# A nanobody against an SseB family protein

The target is an SseB family protein from Rhodanobacteraceae.

Target sequence: MELLGFDPENELERDIARAKEGKLSVEDLLKRIAESQVYVSSREEVKQDGSGFDPLLVGEPGSPLVAAFSSLSRPGLHRKMAEYVLQIKGRDFFRRLPPGYGVAVNPGYIAQLIISADAISGLKGV

Starting nanobody, numbered sequentially along the chain: QVQLQESGGGLVQAGGSLRLSCTVSGRTFRFYPMGWFRQAAGKGREFVAAMVWSVGATYHTDSVKGRFTISKDSAKNTMYLQMNSLKPEDTAVYYCAHVGPLRIGGPNEGLINWGQGTQVTVSS

The predicted pose of the binder on its target:
């Protein structure tokens, strides 16, 4: 199952692997994601001022999840659905999410994870 | 959670064809890996074929390439395994599976969700 395999390409991806092995708590992983660069799929080109951001949603209508990725190579799996990529620090990305939105990191890969909207709200600091 | 139900197994003669179905329910199955595995008597489960629903990418183990085809019907939330040119060596219980995500801020459930399995028996 090579397409579904996951060879870490950066420190965030190594941390994701550690968390899936039970060697890093999910709370600590969330903090590390917040401090890392993430790659967010967008259906439109994102301008320098942030305009045009149209994220790929992968959740159900009542439980929306924004697709995000741990390295630049990963969004390619979903290119047909969203051809543009925004590189952004995780904490800045979370700050821009509407209330009630979660995040699916690396959907379609074995290294996939879901961050609930409640967990993101707790990280925003109020 | 993702729930899976296989059907379509049965007895078939060598050289024949059979189509397995896996009905899928749940919130996010379309963006996560799904596939077919099989287990012959006295052996471990082995990978047969996989797809990522949202992008249509498919993969098959070498022993079934050209004979088996994985596909989907999005309107019916059903994944299929079309099995052609069947051989006695294909005799097994076939399982569909979904690889679930790690969850932050929610219940951590098993990472692989299995169906109940469907028996395929290929007579010579």
């Amino acid at each position: 199952m090579e397409l579904l395999g996951f060879d870490p390409e950066n420190e965030l991806e190594r941390d994701i692997a550690r968390a899936k092995e039970g060697k890093l708590s999910v709370e600590d992983l969330l903090k590390r994601i917040a401090e890392s660069q993430v790659y967010v799929s967008s259906r439109e080109e994102v301008k320098q001022d942030g305009s045009g951001f149209d994220p790929l949603l992968v959740g159900e209508p009542g439980s929306p999840l924004v697709a995000a990725f741990s390295s630049l190579s990963r969004p390619g799996l979903h290119r047909k659905m969203a051809e543009y990529v925004l590189q952004i620090k995780g904490r800045d990305f979370f700050r821009r999410l509407p209330p009630g939105y979660g995040v699916a990191v690396n959907p379609g890969y074995i290294a996939q994870l879901i961050i609930s909207a409640d967990a993101i709200s707790g990280l925003k600091g109020v | 959670q993702v729930q899976l139900q296989e059907s379509g197994g049965g007895l078939v003669q060598a050289g024949g064809s059979l189509r397995l179905s896996c009905t899928v329910s749940g919130r996010t199955f379309r963006f996560y890996p799904m596939g077919w595995f099989r287990q012959a008597a006295g052996k471990g489960r082995e990978f047969v074929a996989a797809m990522v629903w949202s992008v249509g990418a498919t993969y098959h183990t070498d022993s079934v390439k050209g004979r088996f085809t994985i596909s989907k019907d999005s309107a019916k939330n059903t994944m299929y395994l079309q099995m052609n040119s069947l051989k006695p060596e294909d005799t097994a219980v076939y399982y569909c599976a979904h690889v679930g995500p790690l969850r932050i801020g929610g219940p951590n459930e098993g990472l692989i969700n299995w169906g109940q399995g469907t028996q395929v028996t290929v007579s010579s």

Each binding verdict rests on a predicted structure, so structures and outcomes alike are computed, not measured.

## Across the binder's CDR loops

Does swapping alanine 57 to serine help or hurt binding?

Result: Neither, by prediction, so the starting design remains the baseline. Ala57 in CDR2 has no steady contact, and serine only grazes the target's Leu77, whose hydrocarbon side chain offers a hydroxyl little.

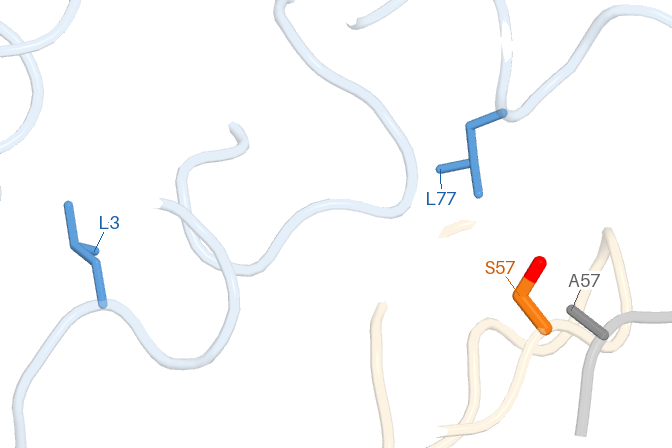
Alanine 57 to serine near the target's Leu3 and Leu77, with the old side chain gray, the new one orange and target residues blue. In every panel, a dashed line is a polar contact in that particular model; the text counts only contacts that most of the models share.

With phenylalanine 31 to alanine and leucine 102 to asparagine, does the design bind more tightly or more loosely?

Result: More loosely, the prediction says, and both swaps are dropped. Phe31 in CDR1 packs against the target's Val58 and Met81. Leu102 in CDR3 meets the target's helical Ala19, Lys20 and Val26, and forms backbone hydrogen bonds with its Gln112 and Ile114. The variant has no reliable pose, and either loss of hydrophobic bulk could be responsible.

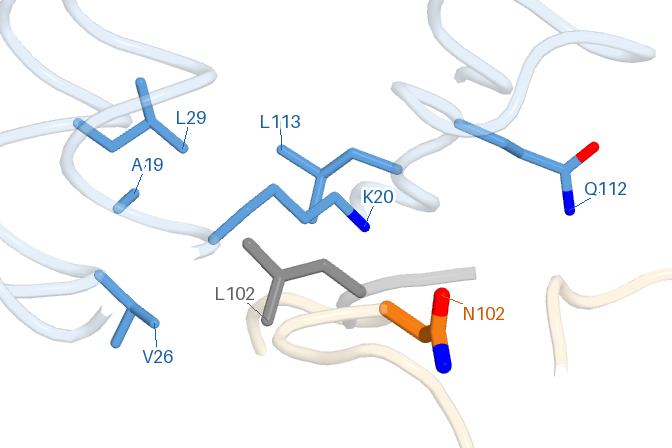
Leucine 102 to asparagine, with the target's Ala19, Lys20, Val26 and Leu29.

Do arginine 27 to isoleucine and arginine 103 to tyrosine strengthen or weaken the complex?

Result: They are predicted to do neither, and the baseline stands. Position 27 in CDR1 has no steady contact before or after. In CDR3, tyrosine rests on the target's Ile114 as arginine does, suggesting that this contact needs carbon surface more than charge.

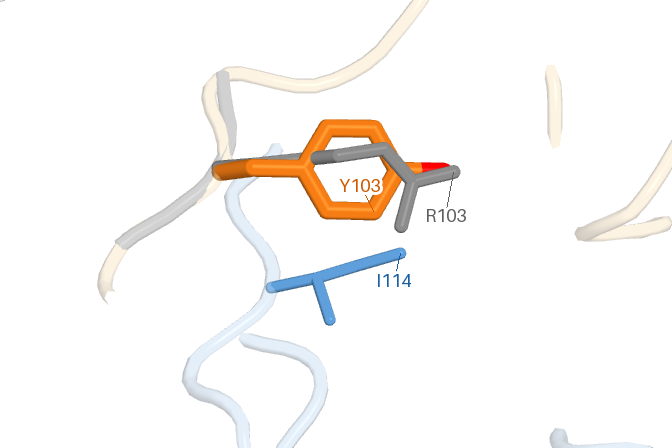
Arginine 103 to tyrosine beside the target's Ile114.

Is the effect of serine 54 to alanine with glycine 106 to serine positive, negative or null?

Result: Positive for predicted affinity, and this design becomes the baseline. Neither original residue has a steady contact. Now Ala54 in CDR2 brushes the target's Met81, and Ser106 in CDR3 brushes its Ser116. Such light contacts hardly explain the gain, and neither swap can be credited alone.

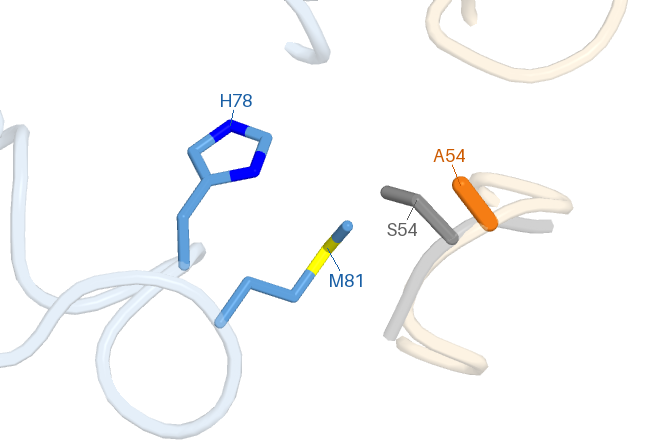
Serine 54 to alanine near the target's His78 and Met81.

## CDR3 and the neighbouring loops

How would you characterise the effect of alanine 50 to valine with leucine 102 to valine?

Result: Very unfavourable: predicted binding suffers greatly, and neither swap is kept. Ala50 in CDR2 has no steady contact, while Leu102 in this baseline also reaches the target's Leu113. The variant cannot be placed with confidence. Valine may be too short to span Leu102's site, though extra bulk at 50 could also matter.

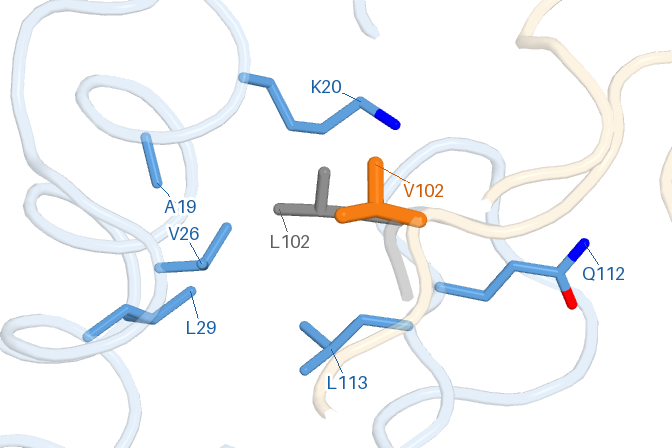
Leucine 102 to valine, with the target's Ala19, Lys20, Val26 and Leu113.

Do proline 33 to tyrosine and leucine 102 to arginine make the nanobody bind better?

Result: No, it is predicted to bind far worse, and the baseline holds. Pro33 in CDR1 lies against the target's Gly108 and Gln112, and the variant has no dependable pose. Arginine would bring positive charge into a largely hydrophobic site beside the target's Lys20, a plausible mismatch, but the tyrosine may contribute.

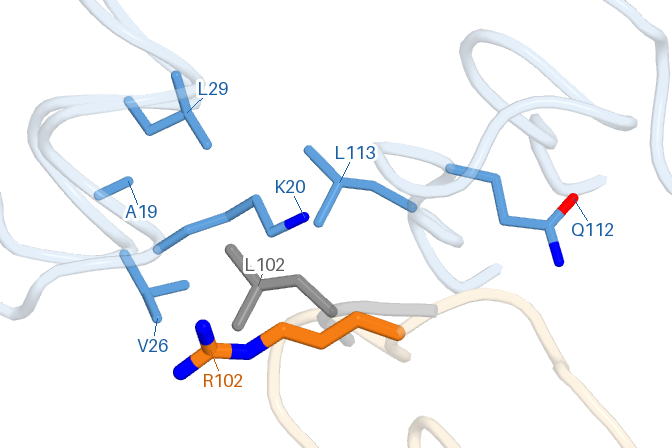
Proline 33 to tyrosine is paired with the swap shown, leucine 102 to arginine, near the target's Lys20, Val26 and Leu113.

Do phenylalanine 31 to asparagine and leucine 102 to alanine help or hurt?

Result: They hurt predicted binding badly and are discarded. Besides its packing, the baseline's Phe31 makes a backbone hydrogen bond with the target's Gly108. No trustworthy pose emerges for the variant, probably because hydrophobic contact shrinks, although the two swaps' shares cannot be separated.

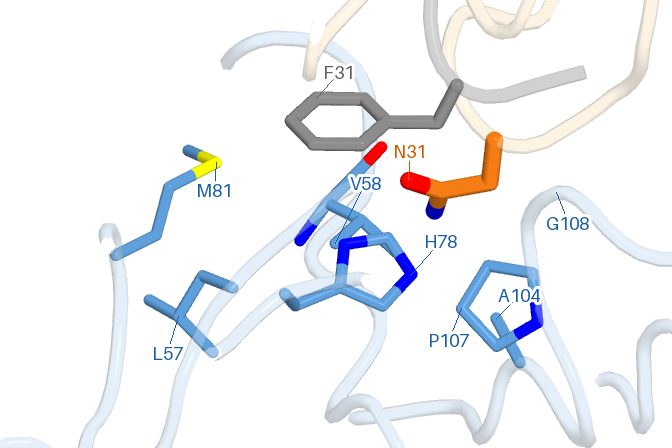
Phenylalanine 31 to asparagine, overlaid on the earlier design's pose, with the target's Val58, His78, Met81 and Gly108.

With leucine 102 to asparagine alone, is binding tighter or looser than the baseline's?

Result: Far looser in the prediction, so leucine stays. The model again finds no convincing pose, and this time one swap is enough. Asparagine is near leucine's size but polar, which suggests that the site formed by the target's Ala19, Lys20, Val26 and Leu113 needs a hydrophobic occupant.

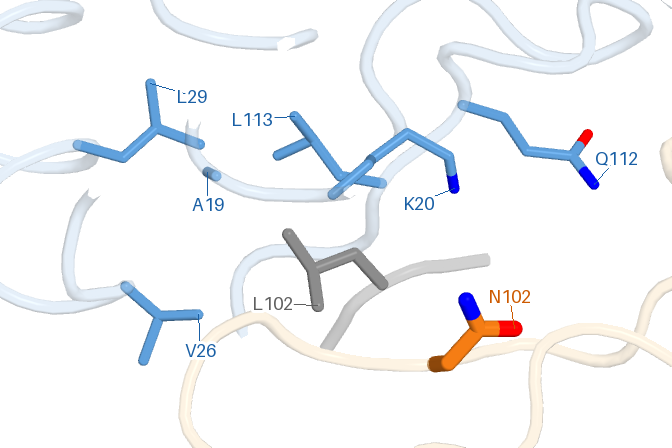
Leucine 102 to asparagine, overlaid on the earlier design's pose, with the target's Ala19, Lys20, Val26 and Leu113.

Does serine 106 to valine strengthen or weaken the complex?

Result: It weakens the predicted complex, so serine is retained. Ser106 only skims the target's Ser116, too little contact to explain why the valine design lacks a reliable pose. Since glycine and serine both work here, a branched side chain may restrict the shape of CDR3.

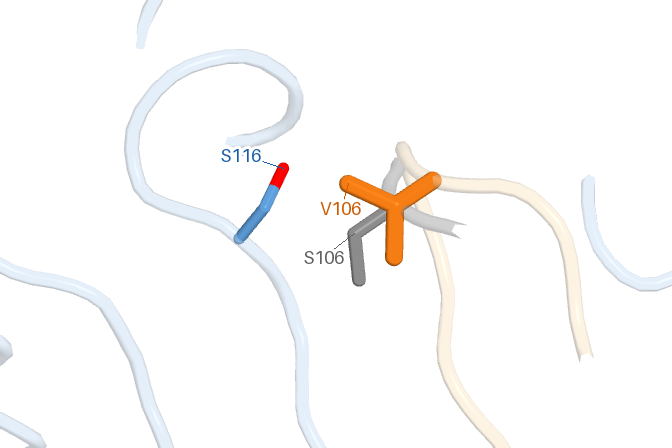
Serine 106 to valine beside the target's Ser116.

## CDR1 and CDR2

Is the effect of phenylalanine 31 to tyrosine on affinity positive, negative or null?

Result: Null, as modelled, and the baseline is unchanged. Tyrosine keeps the target's Val58, trades Met81 for His78 and Pro107, and makes its backbone hydrogen bond to Gln112 instead of Gly108. The site seems to accept another aromatic ring without rewarding the hydroxyl.

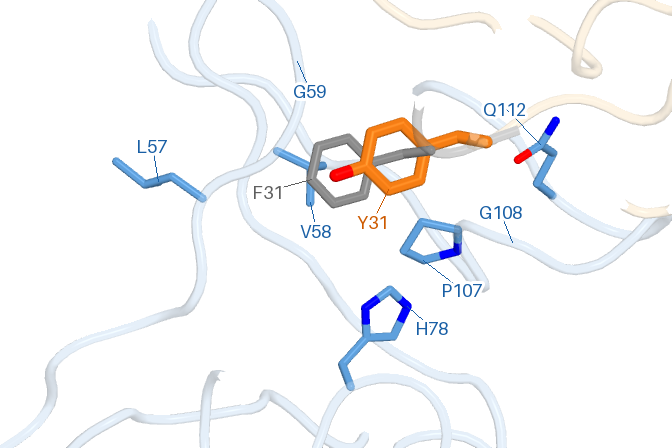
Phenylalanine 31 to tyrosine, with the target's Val58, His78, Pro107 and Gln112.

How would you characterise phenylalanine 31 to tryptophan with proline 33 to phenylalanine?

Result: Neutral: predicted binding is about the same, and the pair is not carried forward. On the target, Trp31 covers Val58, His78, Pro107 and Gly108 and hydrogen-bonds to the Val58 backbone, while Phe33 lies along Gly108, Tyr109 and Ile110. The binder's Phe29 gains the target's Ile114, but its Tyr32 loses Gln112 and Ile114, and its Val99 loses a hydrogen bond to Gln112. Gains and losses may cancel.

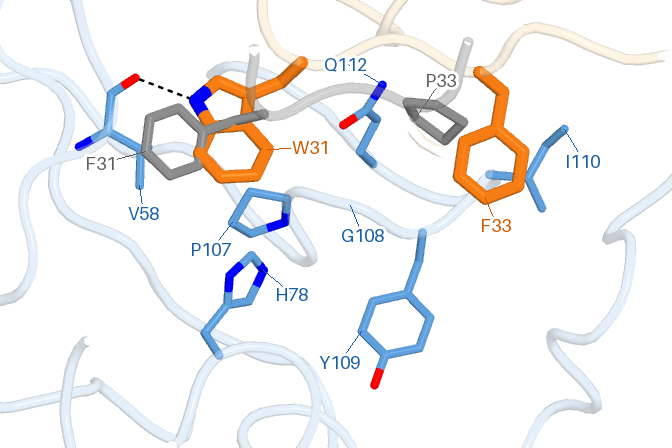
Phenylalanine 31 to tryptophan and proline 33 to phenylalanine, with the target's Val58, His78 and Pro107 through Ile110.

Does valine 55 to threonine make the nanobody bind better?

Result: Yes, predicted binding rises greatly, giving a new baseline. Val55 in CDR2 packs against the target's helical Leu77, His78 and Met81, whereas the similarly shaped but polar threonine just grazes Met81. Elsewhere, the binder's Pro33 and framework Phe37 gain the target's Ile110, and framework Phe47 gains its Gly5. Giving up local contact may let the whole nanobody settle more favourably.

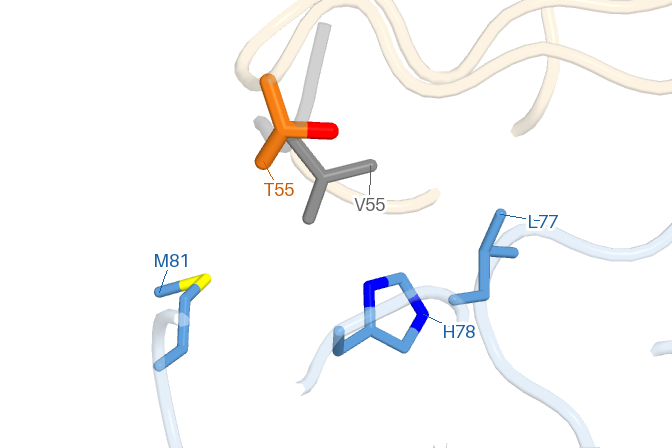
Valine 55 to threonine beside the target's Leu77, His78 and Met81.

Does phenylalanine 29 to tyrosine help or hurt?

Result: It helps predicted binding and joins the baseline. Phe29 in CDR1 only brushes the target's loop residue Glu60, while tyrosine packs against it. A hydroxyl-bearing ring plausibly suits this charged neighbour better, although no hydrogen bond is seen.

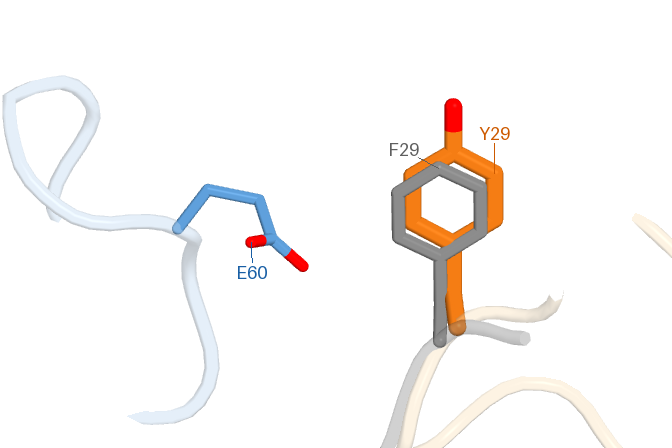
Phenylalanine 29 to tyrosine beside the target's Glu60.

## CDR3 and CDR2

With leucine 102 to tyrosine, does the design bind more tightly or more loosely?

Result: Much more loosely, by prediction, so the swap is rejected. Tyrosine keeps the target's Lys20 and Leu113 but loses Ala19, Val26 and the backbone bond with Gln112. The binder's Pro101 loses Gln112 and Leu113, and its Gly105 no longer bonds to Ser116. The binder's Arg103 and Ile104 gain some packing, evidently too little. The ring probably fits poorly and displaces CDR3.

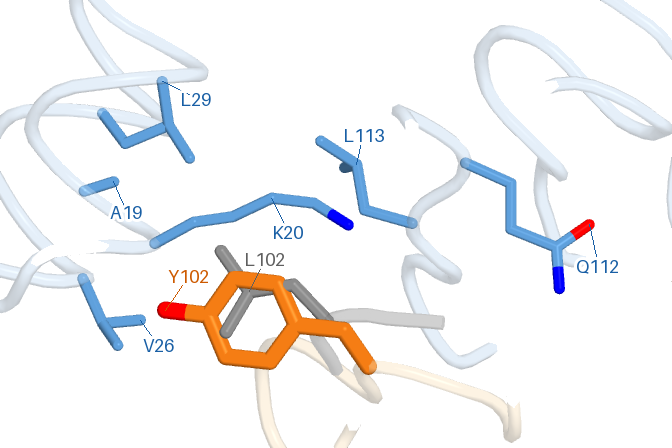
Leucine 102 to tyrosine, with the target's Ala19, Lys20, Val26, Gln112 and Leu113.

Do alanine 57 to asparagine and valine 99 to isoleucine strengthen or weaken the complex?

Result: They greatly weaken it in the model, and neither is kept. Position 57 now packs against the target's Leu77 with either side chain. Val99 in CDR3 rests on the target's Ile110, but isoleucine leaves it and only skims Gln112. The binder's Ile112 gains the target's Met1, while Pro33, Phe37 and Phe47 lose the target's Tyr109, Ile110 and Gly5, respectively. Either swap could cause this apparent shift.

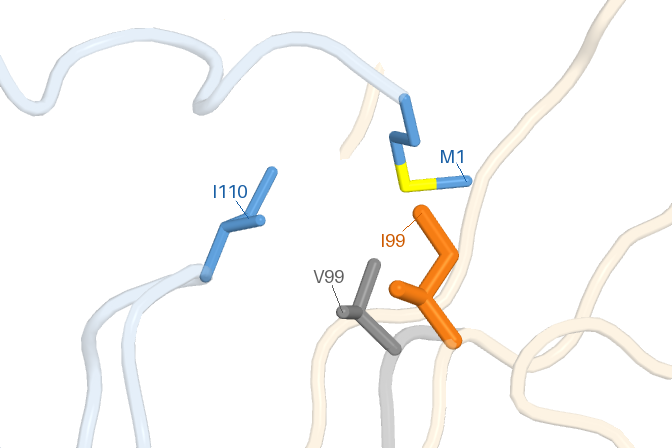
Valine 99 to isoleucine, with the target's Met1 and Ile110.

## The whole interface

The best design carries phenylalanine 29 to tyrosine, serine 54 to alanine, valine 55 to threonine and glycine 106 to serine. It is predicted to bind far better than the start, with a confidently modelled interface.

Final sequence: QVQLQESGGGLVQAGGSLRLSCTVSGRTYRFYPMGWFRQAAGKGREFVAAMVWATGATYHTDSVKGRFTISKDSAKNTMYLQMNSLKPEDTAVYYCAHVGPLRIGSPNEGLINWGQGTQVTVSS

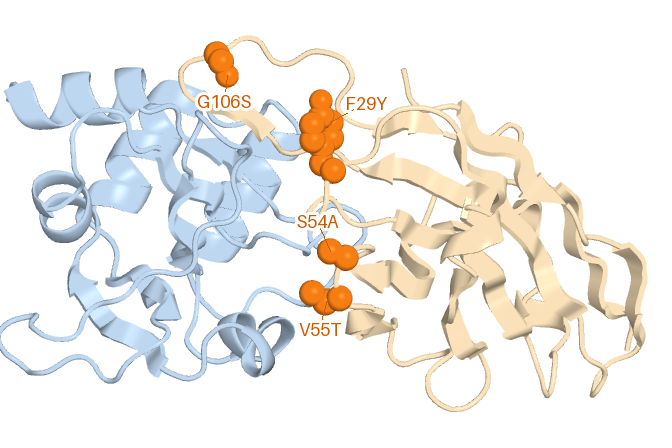
The final complex, with the target pale blue, the binder pale orange and side chains that differ from the start as orange spheres.

The predictions favor a CDR3 whose backbone pairs with the target's Gln112, Ile114 and Ser116. The binder's Leu102 fills the site beside the target's Ala19, Lys20, Val26 and Leu113, with Pro101 alongside, and its Ile104 covers the target's Val26, Leu29, Leu30 and Ile115. Every design replacing Leu102 fares worse, with asparagine and tyrosine each sufficient alone.

The target's Gly108 to Ile110 loop is held by the binder's Pro33, Phe37, Phe47, Val52, Tyr59 and Val99, a mostly hydrophobic set, with Tyr59 adding hydrogen bonds. The predictions also favor an aromatic ring at binder position 31, threonine over valine at 55, and tyrosine at 29 against the target's Glu60, which forms a salt bridge with the binder's Arg27. They argue against valine at 106 and against combining asparagine at 57 with isoleucine at 99.